Biochemist: The target is an IrrE N-terminal-like domain-containing protein from Caldicellulosiruptor hydrothermalis, possibly just one domain of it, and the binder is a 64-residue minibinder.

Target sequence: MRYKADEIERIVGKLINKCGRCSPYDIARENNIIVLKIPLGNVYGFYKHIKRNKFIFLNCDIDEQMQLLACSHELGHAVLHPKENTVWLQSFTLFSTNRLEIEANLFALSLLKHVSKFDYFALANLLRIPETIIKTSIGW

Starting binder: QKSKLKKKLAEIWKLLRKQLEETFKERRKRNGKDDEDEEEELEEILKEIKEILKEPFEFQAKNQ

What is the site like?

Structural biologist: It is mostly strands and loops. The target's strands present hydrophobic side chains, including Ile34, Leu36, Ile38, Ile50 and Phe55, with Lys51, Arg52 and Asn53 nearby. The binder lays two helices across them. Every structure here is computed, and each verdict on binding is a prediction from a modelled interface, not a measurement.

Biochemist: What does changing the binder's glutamate 44 to aspartate do?

Structural biologist: Predicted affinity is about the same. In the second helix, Glu44 only grazes target Lys51, and the shorter Asp44 rests against it. Either acid seems to suit this basic neighbour, and the starting design remains the running best.

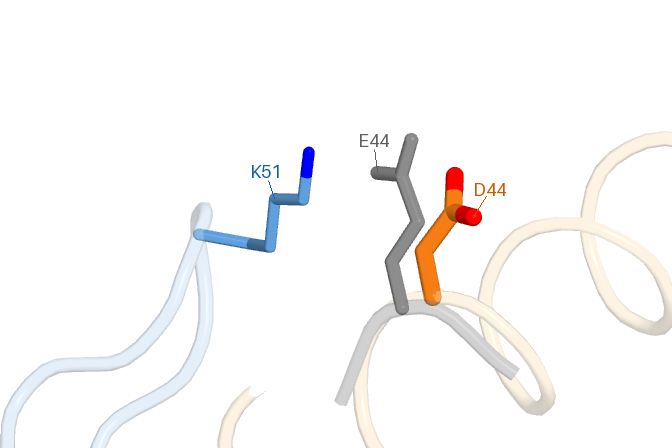
Glutamate 44 to aspartate beside target Lys51, with the old side chain gray, the new one orange and target residues blue. Only one of the repeated predictions is pictured each time, with dashes for its possible hydrogen bonds; the text goes by what most predictions agree on, which may be fewer bonds.

Biochemist: And arginine 27 to glutamate?

Structural biologist: That scores below the running best. Arg27, in the first helix, hydrogen-bonds to target Asn53, whereas Glu27 makes no lasting contact. The salt bridge from binder Glu26 to target Arg29 also goes. Glutamate probably lacks the reach and donor groups to replace arginine.

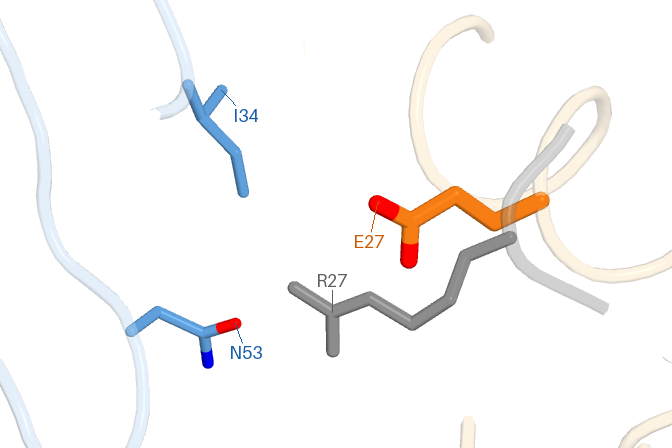
Arginine 27 to glutamate, with target Ile34 and Asn53.

Biochemist: How about leucine 20 to lysine with arginine 27 to tyrosine?

Structural biologist: The pair is predicted to bind far worse, and the binder cannot be placed reliably. Originally Leu20 lies against target Leu36 and Phe55, and Arg27 bonds to target Asn53. A charge on that hydrophobic patch could be costly, as could losing the arginine, but this design cannot separate them.

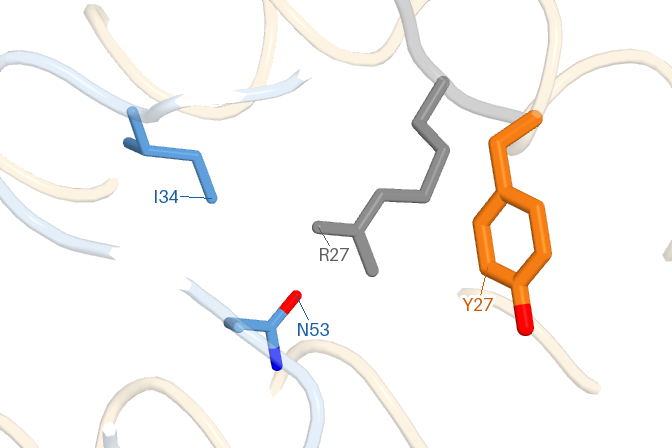
Arginine 27 to tyrosine, with the variant laid onto the earlier design's pose near target Ile34 and Asn53.

Biochemist: What about glutamate 48 to isoleucine with phenylalanine 59 to tyrosine?

Structural biologist: This design scores above the start and becomes the running best. Glu48 lay against target Ile50; Ile48 covers both Ile50 and Lys51, plausibly a better match for their hydrocarbon. Neither residue at 59 holds a target contact. Elsewhere, binder Phe57 meets target Leu40, and binder Gln60 hydrogen-bonds to the backbone of target Leu40 and Asn42. Both substitutions carry forward, with the credit unassigned.

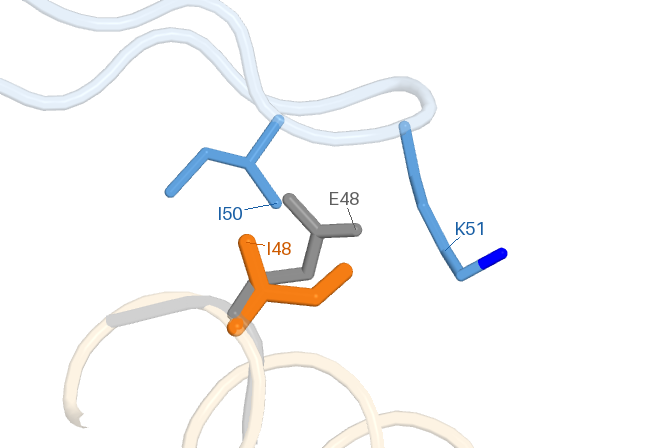
Glutamate 48 to isoleucine, with target Ile50 and Lys51.

Biochemist: And leucine 20 to methionine?

Structural biologist: Predicted affinity is lower than the running best's. Methionine touches target Leu36 and Phe55 just as leucine does, and some packing even appears elsewhere, so the contacts don't explain the drop. Perhaps branched, less flexible leucine fits the space more snugly.

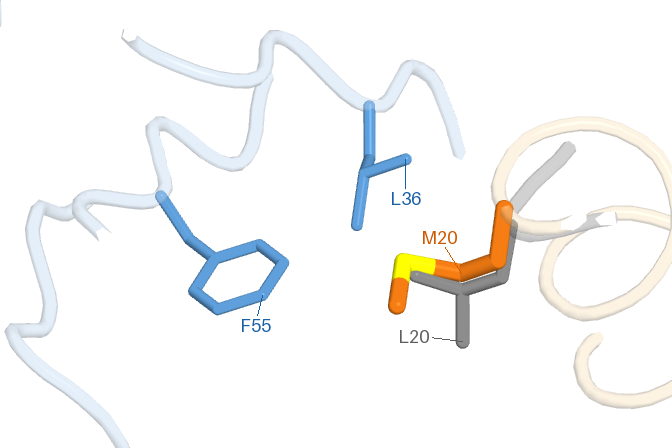
Leucine 20 to methionine, with target Leu36 and Phe55.

Biochemist: What happens with arginine 27 to tryptophan?

Structural biologist: It scores far below the running best, with no trustworthy placement of the binder. Arg27 hydrogen-bonds to target Asn53, despite sitting near the positive charge of target Arg52. Taken with the glutamate result, this suggests the position favors a long, flexible donor over an acid or a bulky ring.

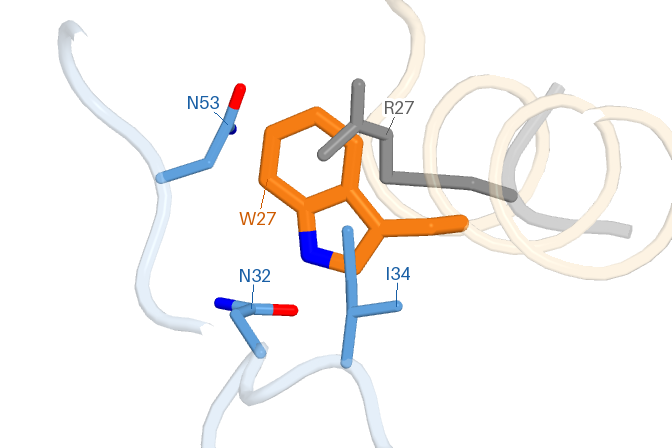
Arginine 27 to tryptophan, with target Asn32, Ile34 and Asn53.

Biochemist: And isoleucine 48 to glutamine?

Structural biologist: The design is predicted to bind worse. Gln48 keeps target Ile50 but loses Lys51, and binder Ile52 shifts from target Phe46 toward Ile50. Since Tyr59 is still present, this isolates a contribution from Ile48, probably through its branched, nonpolar surface.

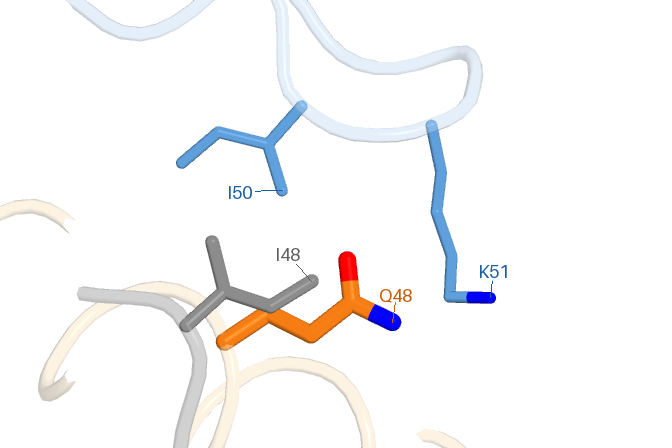
Isoleucine 48 to glutamine, with target Ile50 and Lys51.

Biochemist: What about glutamate 44 to tryptophan?

Structural biologist: Predicted affinity is far lower. In the running best, Glu44 both leans on target Lys51 and forms a salt bridge with it. Trp44 keeps only the packing. The lost charge pair may contribute, but a large ring may also simply fit this polar edge badly.

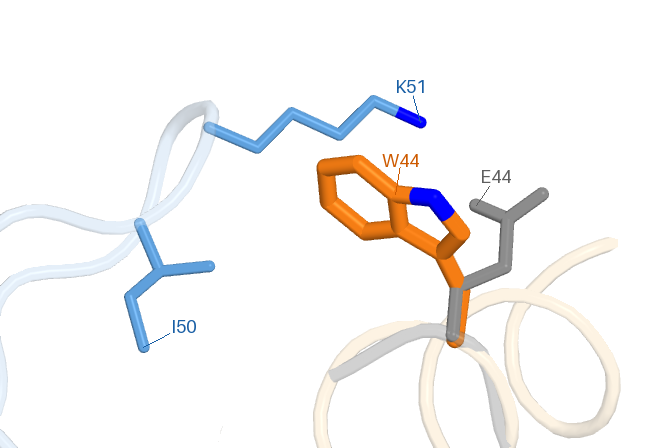
Glutamate 44 to tryptophan, with target Ile50 and Lys51.

Biochemist: How does the binder's phenylalanine 57 to serine fare?

Structural biologist: It scores far below the running best. Phe57, late in the second helix, sits against target Leu40, while small, polar Ser57 has no stable partner. Binder Gln60 also loses its bonds to the backbone of target Leu40 and Asn42. The ring probably holds this end of the helix against the target's loop.

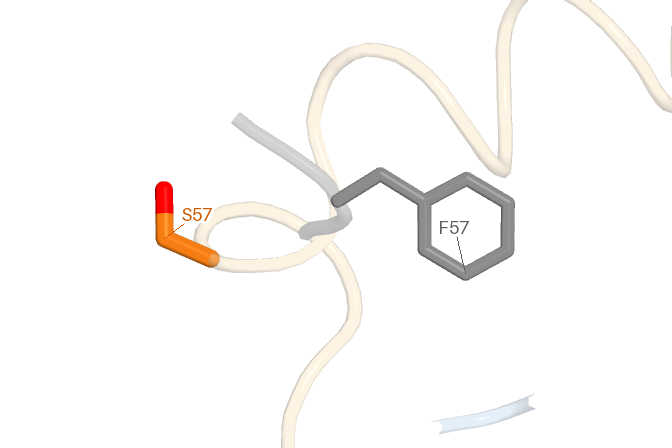
Phenylalanine 57 to serine, with the old binder laid onto the new pose and no target residue close enough to draw.

Biochemist: And isoleucine 45 to asparagine?

Structural biologist: That is predicted to bind better, and it becomes the running best. Ile45 rested on target Phe55. Asn45 keeps that contact and adds a hydrogen bond to target Asn53, while binder Ile49 gains target Phe55 and binder Ile52 gains target Ile50. A small amide seems to suit this boundary between hydrophobic and polar surface.

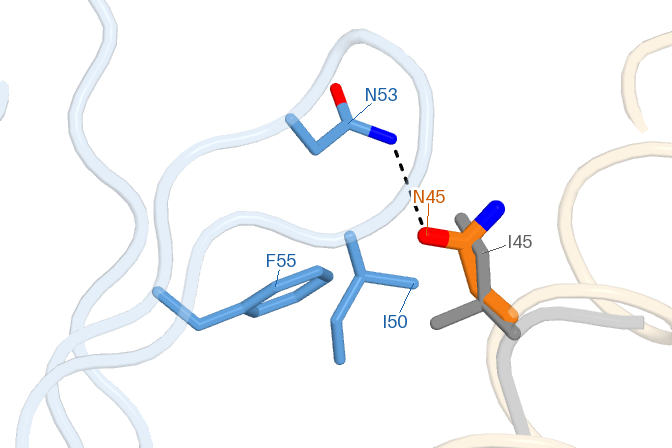
Isoleucine 45 to asparagine, with target Ile50, Asn53 and Phe55.

Biochemist: What about asparagine 45 to proline?

Structural biologist: Predicted affinity falls far below the running best's. Pro45 only brushes target Asn53 and Phe55, and the hydrogen bond is gone. Binder Glu41 also loses target Asn53, and binder Ile48 loses target Lys51, though the first helix gains some packing. Proline lacks a backbone NH and probably distorts the second helix.

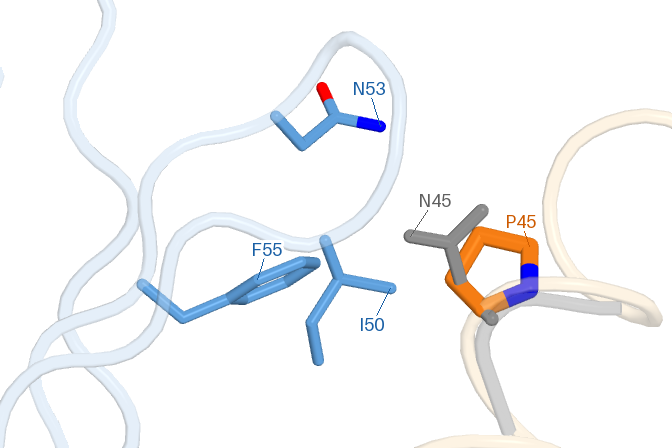
Asparagine 45 to proline, with target Ile50, Asn53 and Phe55.

Biochemist: And glutamate 44 to glutamine with isoleucine 49 to valine?

Structural biologist: The pair scores level with the running best and is not kept. Gln44 gives up the packing and salt bridge with target Lys51. Val49 retains target Phe55 and Phe57 but trades Ile50 for Leu36. Binder Arg27 loses its bond to target Asn53, while the first helix gains hydrophobic contacts. Losses and gains may cancel, but neither polar link looks indispensable, which points toward bulk as tryptophan's problem at 44.

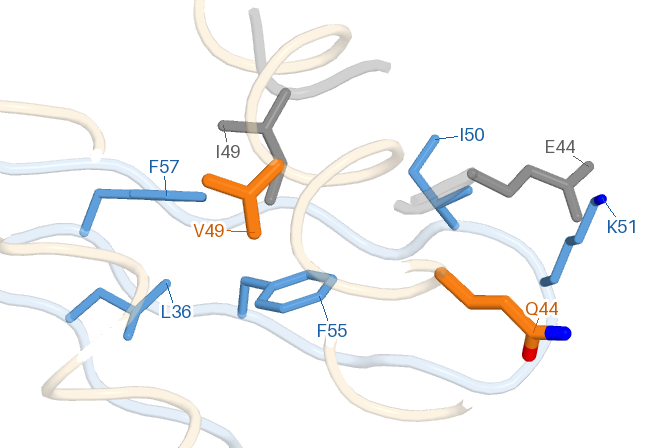
Isoleucine 49 to valine and glutamate 44 to glutamine, with target Leu36, Ile50, Lys51, Phe55 and Phe57.

Biochemist: What does proline 56 to leucine do?

Structural biologist: Predicted affinity is higher, making this the running best. Pro56 touched target Trp88; Leu56 reaches both Trp88 and Val43. Binder Gln60 gains a hydrogen bond to target Asn42, although binder Ile52 leaves target Ile50. Leucine likely fills this hydrophobic corner more fully, and may also make the helix more regular.

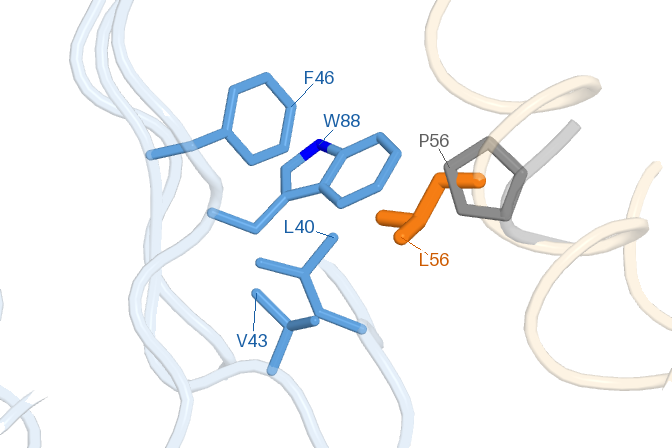
Proline 56 to leucine, with target Leu40, Val43, Phe46 and Trp88.

Biochemist: And phenylalanine 24 to tryptophan?

Structural biologist: It is predicted to bind about as well, so the running best stands. Phe24, in the first helix, skims target Ile34 and Asn53, whereas Trp24 settles against Ile34. The larger ring apparently has room, but its closer contact brings no clear benefit.

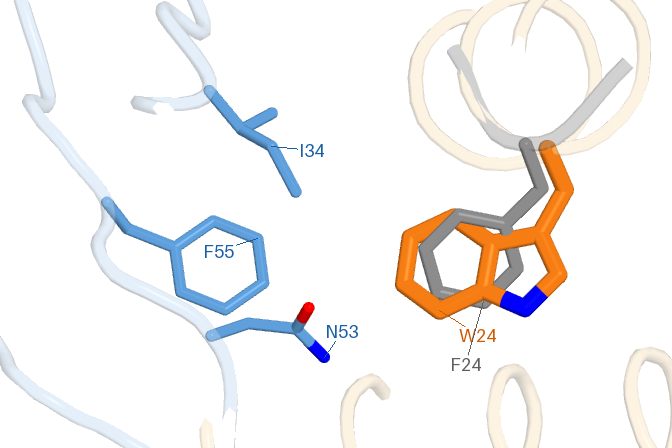
Phenylalanine 24 to tryptophan, with target Ile34, Asn53 and Phe55.

Biochemist: How about asparagine 31 to arginine with lysine 33 to glutamine?

Structural biologist: Predicted affinity is essentially unchanged, and neither is kept. Asn31, ending the first helix, and Lys33, in the following loop, have no persistent target contacts, and nor does Gln33. Arg31 comes near the like charge of target Arg52 without evident cost, perhaps because this edge is exposed to solvent.

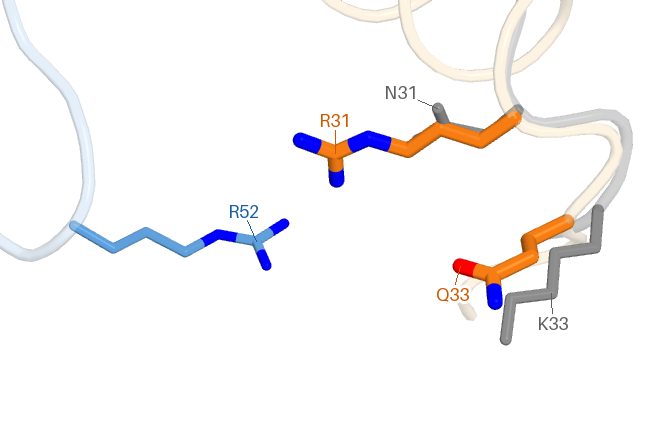
Asparagine 31 to arginine and lysine 33 to glutamine, with target Arg52.

Biochemist: And threonine 23 to valine?

Structural biologist: That scores about even with the running best, which stays. Both side chains lie against target Ile34 from the first helix. They are nearly the same shape, so threonine's hydroxyl seems to matter little here.

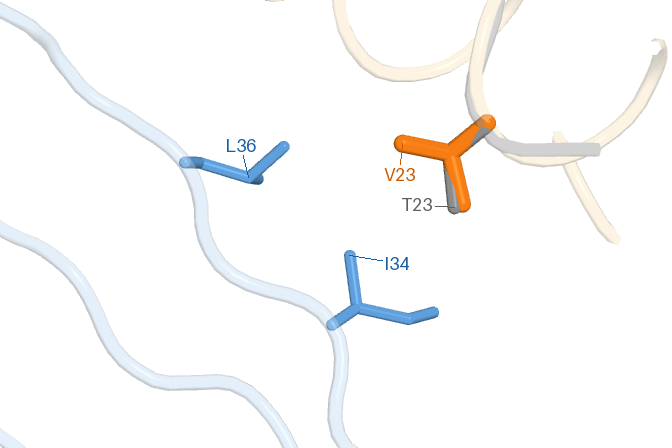
Threonine 23 to valine, with target Ile34 and Leu36.

Biochemist: What about threonine 23 to methionine with isoleucine 49 to methionine?

Structural biologist: The design is predicted to bind much as the running best does, and is set aside. Met23 still touches target Ile34. Met49 keeps isoleucine's contacts with target Ile50, Phe55 and Phe57 and adds Leu36. Both positions appear to accept longer nonpolar side chains, without a net gain from the extra packing.

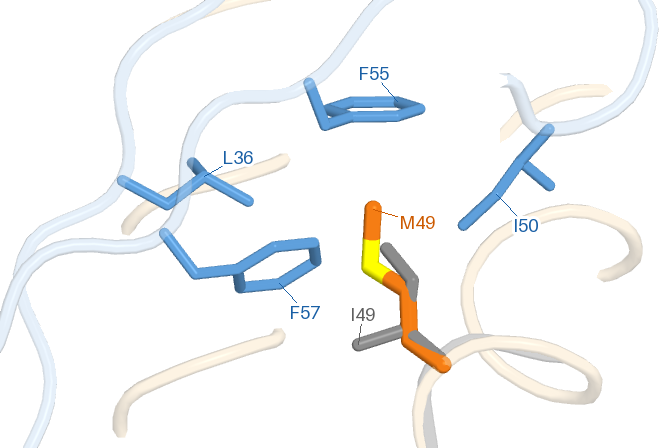
Isoleucine 49 to methionine, with target Leu36, Ile50, Phe55 and Phe57.

Biochemist: And glutamine 19 to lysine with isoleucine 48 to threonine?

Structural biologist: Predicted affinity is about the same, so neither carries forward. Gln19 rests on target Lys37 and hydrogen-bonds to its backbone; Lys19 loses that bond but lies along Lys37 and Ile38. Thr48 keeps target Ile50 and loses Lys51, as glutamine did. Threonine's isoleucine-like branching may help, or new packing elsewhere may compensate.

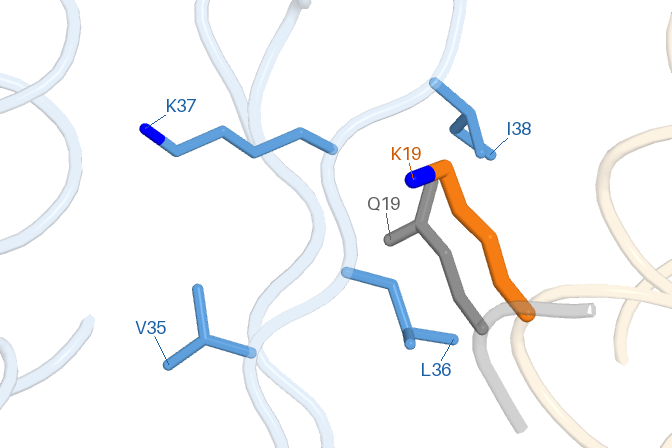
Glutamine 19 to lysine, with target Val35, Leu36, Lys37 and Ile38.

Biochemist: Which design is best overall?

Structural biologist: The one combining isoleucine 45 to asparagine, glutamate 48 to isoleucine, proline 56 to leucine and phenylalanine 59 to tyrosine. It is predicted to bind far better than the start, with a confidently modelled interface.

Final binder: QKSKLKKKLAEIWKLLRKQLEETFKERRKRNGKDDEDEEEELEENLKIIKEILKELFEYQAKNQ

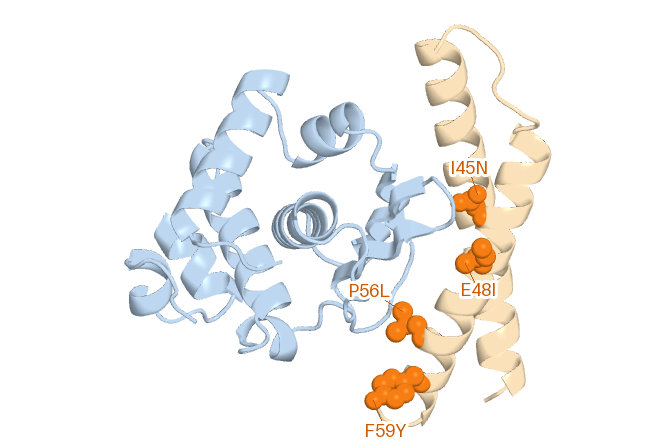
The whole final complex, with the target pale blue, the binder pale orange and side chains that differ from the start as orange spheres.

Biochemist: So what does this target want from a binder?

Structural biologist: The predictions favor hydrophobic packing along both helices: binder Leu20 and Ile49 on target Phe55, Ile48 on target Ile50 and Lys51, Leu56 on target Val43 and Trp88, and Phe57 on target Leu40. Binder Ile52 and Leu53 also cover target Phe46, though neither is varied here.

At the edges, they favor hydrogen-bonding side chains: long Arg27 and compact Asn45 toward target Asn53, with Gln60 reaching the target's Leu40 to Asn42 loop. Binder positions 23, 24, 31, 33 and 49 appear tolerant of the substitutions tried.

They disfavor glutamate or tryptophan at binder position 27, tryptophan at 44, proline at 45, glutamine at 48, serine at 57 and methionine at 20. Extra contacts alone do not reliably raise predicted affinity; the side chain's shape and polarity need to suit the patch it meets.